The target is a universal stress protein from Lactobacillales, possibly a single domain of it. The binding site combines a helical stretch bearing acidic side chains, a neighbouring strand and the face of another helix. The binder is a nanobody of 122 residues.

Target sequence: MQHYQKILIAVDGSDQAEKAFKKAANVALRNKATLYIAHIIDMRAFQSVTSFDDEMADRATAVAKNTLTDYENYAKKLGVEDIQTVIEYGAPKTLIAKQLPTQYGIDLVMMGATGLNAVERLLIGSVSEYVIRHAPCDVLVVRTDLDNTTPSA

Starting nanobody: QVQLVESGGGLVQAGGSLRLSCAASGLTLSFYSTGWFRQAPGKEREFVAAIAIADQTFYADSVKGRFTISRDNSKNTQYLQMNSLKPEDTAVYYCAAGRGPGVDIPENYDYWGQGTQVTVSS

In silico complex, binder last:
């Protein structure tokens, strides 16, 4: 049986991310794992160097801190004891798949998938597809198009 | 205008302690990854310690257990407490702030202080 110690979930404020996050919090609780809640700000929008760019980046960082506080509070209320919040600027694909798992020793990356397309294929965003292909650890894809209610034992 | 100003360097005997300070103006340190790098003569600049944007701390293996990084957001100031100093710690110490990924990658830091000399005598 796989026992995870360090679980990464990236959040962006979407309903899909919120659903995947709630599953990640429960998995962390069951495994008594450290839950790493990451918000990634796409650095490509801030590569030019002007004082205006710094003001926009400061605002984006402040929003990220507030958003992560809400997620952290939810996980605390659920009973997760070890919670780390992470803010990084950069490309979500490479950060989630490579840099963050290495930097924090992540052994499970969790993420959501979109629903099915018209030909009944699971829609996986480009970030999710990249992470599945390249992550150095297990990846768990949460079906956010389903009601993932687990019956009480 | 962004400024990072280091202070607290000097001459100290091996086994001694120093506390470096880095006061920031023109930016809010808590919105950045902030850290310390050092450079000895004839060597490349090396990572010492950092605080990521969300407050995780990181240390180079050579200083772990001896150095402590901290940040006082109300004073917009970062600190490096250096204990059990060794002659190998002799270097110019630089404060840095940036938003790039990887706290130990100097190219991802946008703002740098002028440096403060730390000399540890045997």
């Amino acid at each position: 049986m796989q026992h995870y110690q360090k679980i990464l979930i990236a959040v962006d404020g979407s309903d899909q991310a919120e659903k995947a996050f709630k599953k990640a919090a429960n998995v962390a609780l069951r495994n008594k794992a450290t839950l790493y809640i990451a918000h990634i700000i796409d650095m490509r929008a801030f590569q030019s160097v002007t004082s205006f760019d710094d003001e926009m980046a400061d605002r984006a960082t402040a929003v990220a801190k507030n958003t992560l506080t809400d997620y952290e509070n939810y996980a605390k209320k659920l009973g997760v004891e070890d919670i780390q919040t992470v803010i990084e600027y950069g490309a979500p694909k490479t950060l989630i798949a490579k840099q963050l798992p290495t930097q924090y020793g992540i052994d499970l990356v969790m993420m959501g998938a979109t629903g099915l397309n018209a030909v009944e294929r699971l829609l996986i965003g480009s970030v999710s597809e990249y992470v599945i292909r390249h992550a150095p650890c297990d990846v768990l894809v949460v079906r956010t198009d389903l009601d993932n209610t687990t019956p009480s034992a | 205008q962004v400024q990072l100003v280091e202070s607290g360097g000097g001459l100290v005997q091996a086994g001694g302690s120093l506390r470096l300070s880095c006061a920031a103006s023109g930016l809010t340190l808590s919105f950045y990854s902030t850290g310390w790098f050092r450079q000895a003569p004839g060597k490349e600049r090396e990572f010492v310690a950092a605080i990521a944007i969300a407050d995780q701390t990181f240390y180079a293996d050579s200083v772990k257990g001896r150095f402590t990084i901290s940040r006082d957001n109300s004073k917009n100031t970062q600190y490096l407490q250096m204990n059990s100093l060794k002659p190998e710690d002799t270097a110019v110490y630089y404060c840095a702030a940036g938003r790039g990924p990887g706290v130990d990658i100097p190219e991802n830091y946008d703002y740098w202080g002028q440096g403060t000399q730390v000399t540890v005598s045997s």

Numbering runs sequentially along each chain, without an antibody scheme. All structures and outcomes here are computed predictions, not measurements. Each step edits the nanobody and is compared with the baseline, the best design so far.

The first step is I53L, in CDR2. The isoleucine lies against target I87 and Y89, and its backbone hydrogen-bonds to target K65. Predicted affinity falls sharply. Leucine keeps these contacts, and binder D55 even gains a salt bridge to K65, so the contacts do not explain the drop.

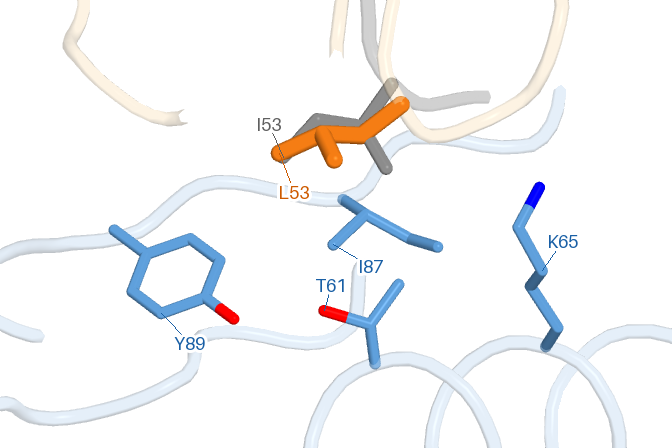
I53L near target T61, K65, I87 and Y89, with the old side chain gray, the new one orange and target residues blue. In every panel, a dashed line is a polar contact in that particular model; only those that persist from model to model count as bonds in the text.

Next comes F31V+F58W. In CDR1, F31 rests on target D58, T61 and K65; in CDR2, F58 rests on target Q103 and Y104. The variant ranks lower. Valine reaches only target A57 and D58, and tryptophan only Y104. Other contacts shift too, and reduced packing at either position could be responsible.

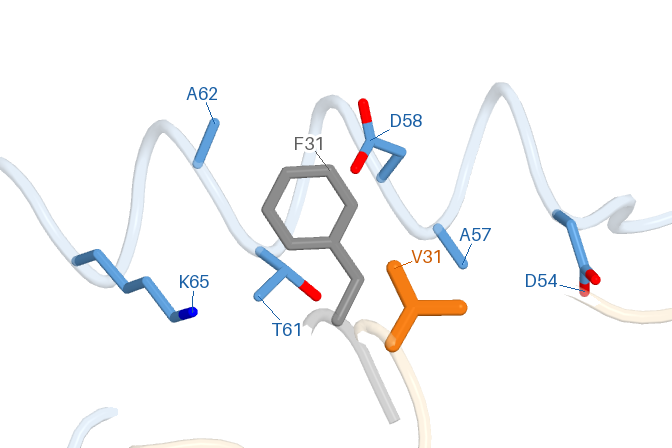
F31V with target A57, D58, T61 and K65.

S30R+Y111W replaces a CDR1 serine whose backbone bonds to target K65 and a CDR3 tyrosine that hydrogen-bonds to target D54. This design is much less likely to bind, by the model. No reliable complex emerges. Arginine beside a lysine may be unfavorable, but the two edits cannot be separated.

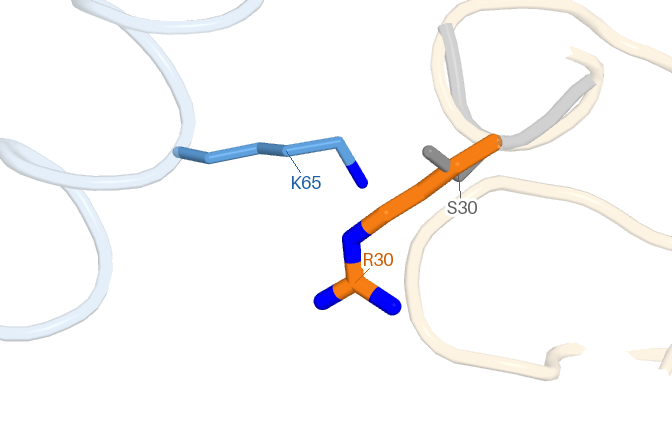
S30R, laid onto the earlier pose, with target K65.

S30G+V103Y changes the same serine, along with a CDR3 valine that has no steady target contact. The result is a better predicted binder and becomes the baseline. Glycine keeps the backbone bond to K65, which needs no side chain, and tyrosine reaches target Q103. The added packing may help, though neither edit is tested alone.

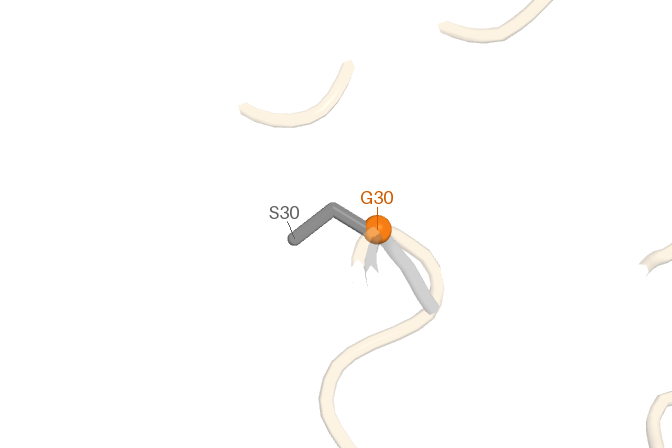
S30G, with no target residue close enough to draw.

R99L replaces a CDR3 arginine that forms salt bridges with target D54 and D58 and lies against target A57 and Y89. Predicted affinity drops steeply, and the model cannot place the binder with confidence. Leucine offers no charge to the two aspartates, so their pairing with arginine probably anchors the complex.

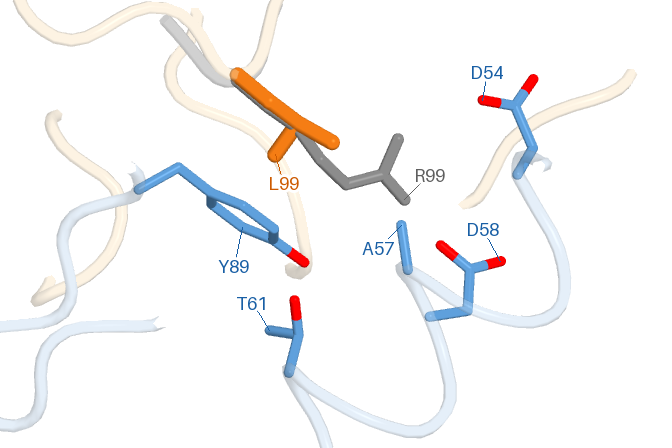
R99L, laid onto the earlier pose, with target D54, A57, D58 and Y89.

Q56N shortens a CDR2 side chain that hydrogen-bonds to the backbone of target T85 and touches target Y104. It ranks higher and is carried forward. Asparagine retains both contacts and adds hydrogen bonds to target Q84 and Y104. One carbon fewer apparently positions the amide better among these polar partners.

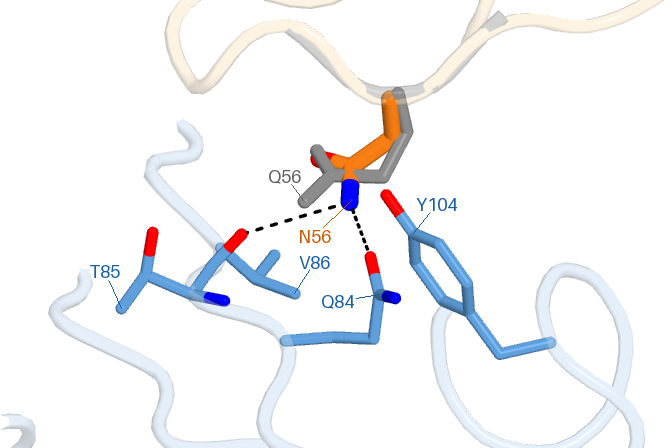
Q56N with target Q84, T85, V86 and Y104.

F58L+R99L removes both the ring on target Q103 and Y104 and the arginine paired with target D54 and D58. The variant is far inferior by the score, with no dependable pose. R99L already has this effect alone, so little can be learned about F58L.

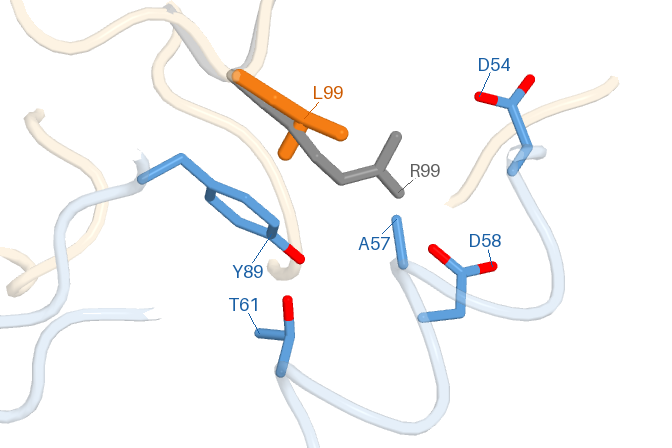
R99L, laid onto the earlier pose, with target D54, D58 and Y89.

F58I+G100E changes that ring again, together with a CDR3 glycine that grazes target E88. It is a much poorer predicted binder, and its placement is uncertain. Losing aromatic packing could hurt, as could bringing a negative charge near E88.

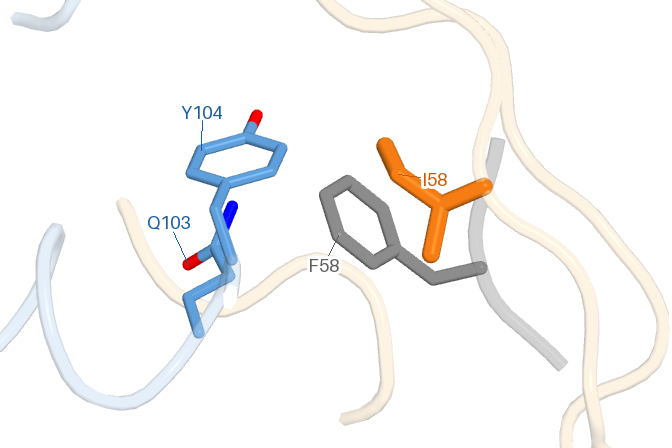
F58I with target Q103 and Y104.

A52L+G100R enlarges a CDR2 alanine with no steady target contact and the same glycine near target E88. Predicted affinity rises, and both edits join the baseline. Leucine brushes target E88, Q103 and Y104, while arginine packs against target M43 without a salt bridge. Binder P101 now meets target L95, and binder R99 bonds to the backbone of target D54. The pair seems to broaden the interface.

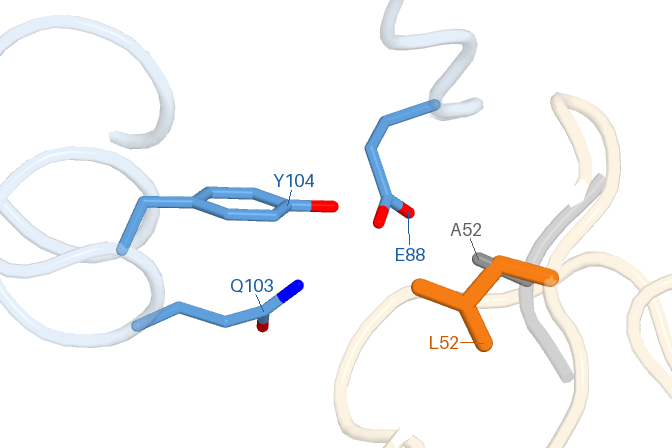
A52L with target E88, Q103 and Y104.

F31D+F58E puts acids in place of the rings lying on target D58, T61 and K65 and on target Q103 and Y104. The design ranks far lower. Aspartate sits close to the like charge of target D58, glutamate hardly reaches its neighbours, and binder I53 and N56 lose hydrogen bonds. Repulsion and lost packing are both plausible causes.

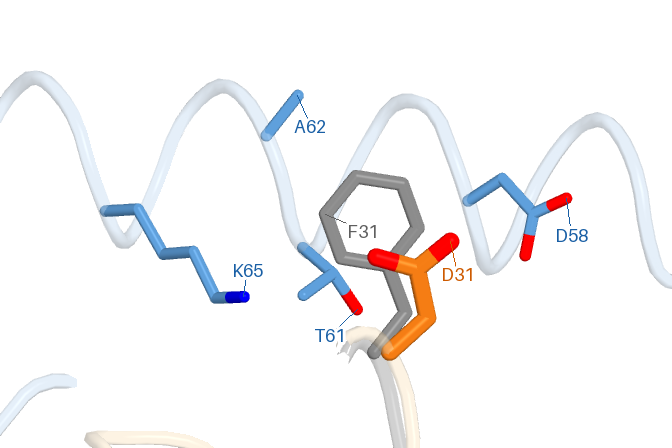
F31D with target D58, T61, A62 and K65.

F31E+Y111S replaces the first of those rings and the tyrosine bonded to target D54. By the model, it is less likely to bind. Glutamate still touches target D58 and T61 but not K65, serine makes no steady contact, and binder I53 loses its bond to K65. An acid may be a poor substitute for a ring beside an aspartate.

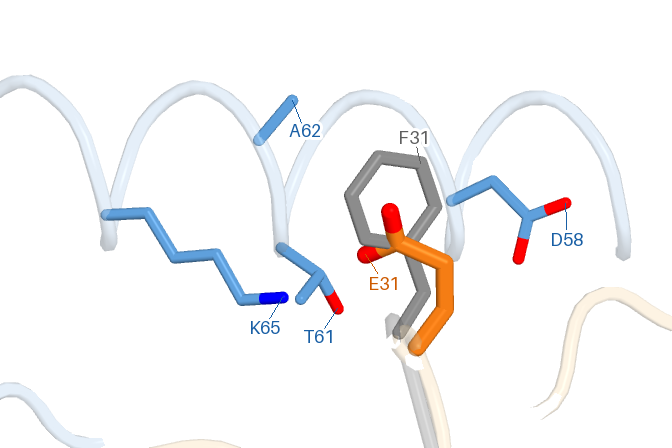
F31E with target D58, T61, A62 and K65.

Y111H changes only the tyrosine bonded to target D54. Predicted affinity is about the same, and the baseline stands. Histidine has no steady target contact, so this hydrogen bond appears dispensable. That points, tentatively, to F31E as the costlier edit in the previous step.

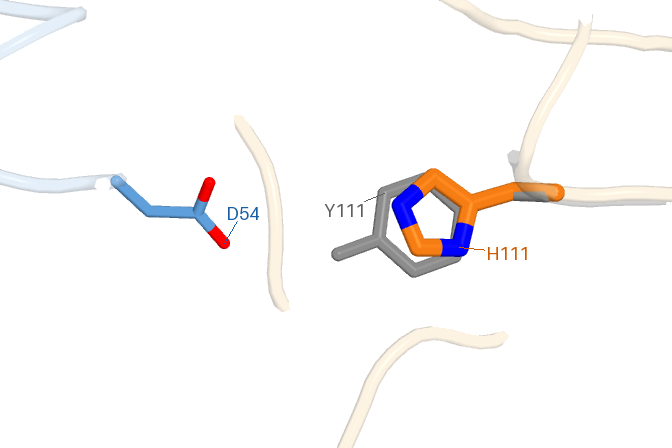
Y111H with target D54.

L52G+Y103G strips away the leucine that skims target E88, Q103 and Y104 and the tyrosine resting on target Q103. The variant is a far poorer predicted binder. Neither glycine holds a contact, and binder N56 loses its bond to target T85 and its packing on Y104. The larger side chains may support this edge of the interface, and glycines may also loosen the loops.

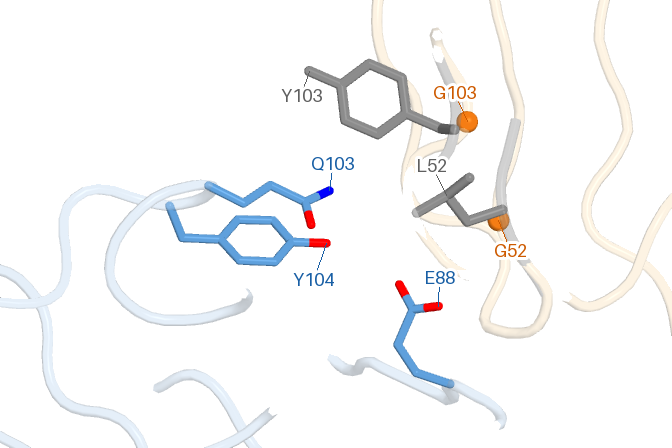
L52G and Y103G with target E88, Q103 and Y104.

Y32R replaces a CDR1 tyrosine in slight contact with target D54 and D58. The ranking is essentially unchanged, so tyrosine stays. Arginine forms salt bridges with both aspartates, but binder R99 already engages them, and a second positive partner may add little.

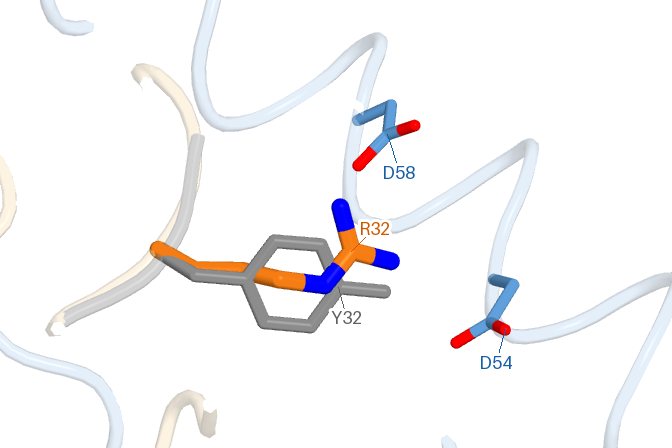
Y32R with target D54 and D58.

F58Y+P101F adds a hydroxyl to the ring on target Q103 and Y104 and replaces the CDR3 proline touching target L95. The design is inferior by the score. Tyrosine hydrogen-bonds to Y104 but leaves Q103, while phenylalanine spreads over target E88, L95, Q99 and Q103. The extra contacts bring no net gain, perhaps because proline helps shape the loop.

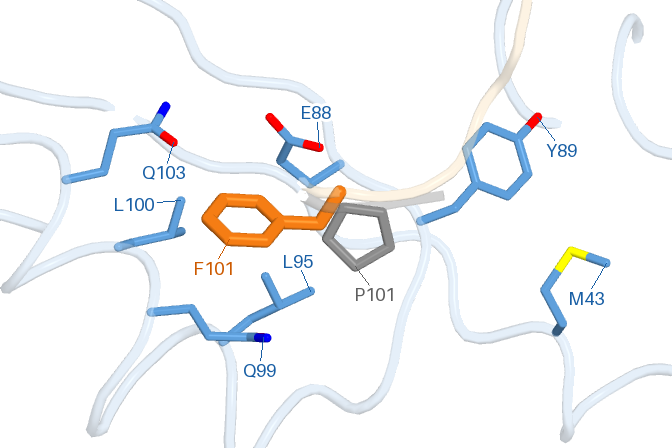
P101F with target E88, L95, Q99 and Q103.

A54L enlarges a CDR2 alanine that sits against target T85, V86 and I87. Predicted affinity falls. Leucine keeps those contacts and reaches target K65, but two hydrogen bonds disappear: binder I53 to target K65, and binder N56 to target Y104. The extra bulk probably nudges the loop out of position.

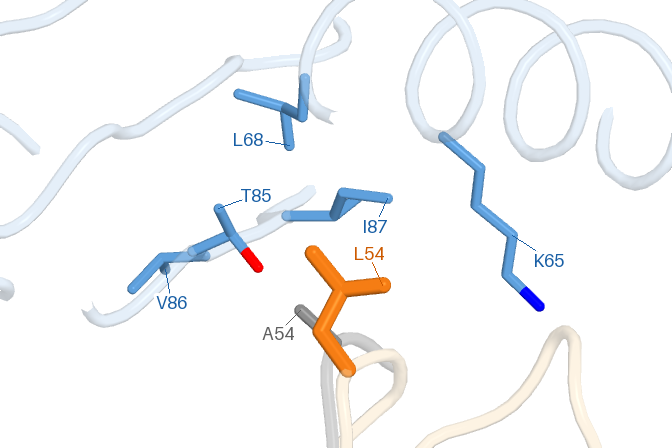
A54L with target K65, T85, V86 and I87.

The best design overall carries S30G+A52L+Q56N+G100R+V103Y. It ranks far higher than the starting nanobody, and its interface is predicted with confidence.

Final nanobody: QVQLVESGGGLVQAGGSLRLSCAASGLTLGFYSTGWFRQAPGKEREFVAAILIADNTFYADSVKGRFTISRDNSKNTQYLQMNSLKPEDTAVYYCAAGRRPGYDIPENYDYWGQGTQVTVSS

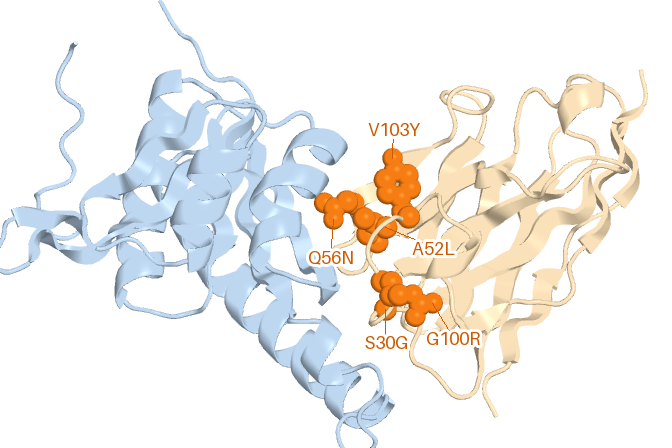
The final complex, with the target pale blue, the binder pale orange and the changed side chains as orange spheres.

Against this target, the predictions favor an arginine at binder position 99 to pair with target D54 and D58. Along the strand they favor a closely fitted CDR2: isoleucine at 53 against target I87 and Y89, a small residue at 54, and asparagine at 56 bonding to target T85 and Y104. Single edits support each of these choices.

Paired edits give weaker evidence for phenylalanine at binder 31, over target D58, T61 and K65, and at binder 58, over target Q103 and Y104. They also favor binder G30, L52, R100, P101 and Y103, with the CDR3 residues covering target M43, L95 and Q103. Binder positions 32 and 111 tolerate the single changes tried.

The predictions argue against removing the charge at binder 99, leucine at 53 or 54, paired glycines at 52 and 103 and, less certainly, acids at 31, 58 or 100. Additional contacts do not by themselves make a better predicted binder.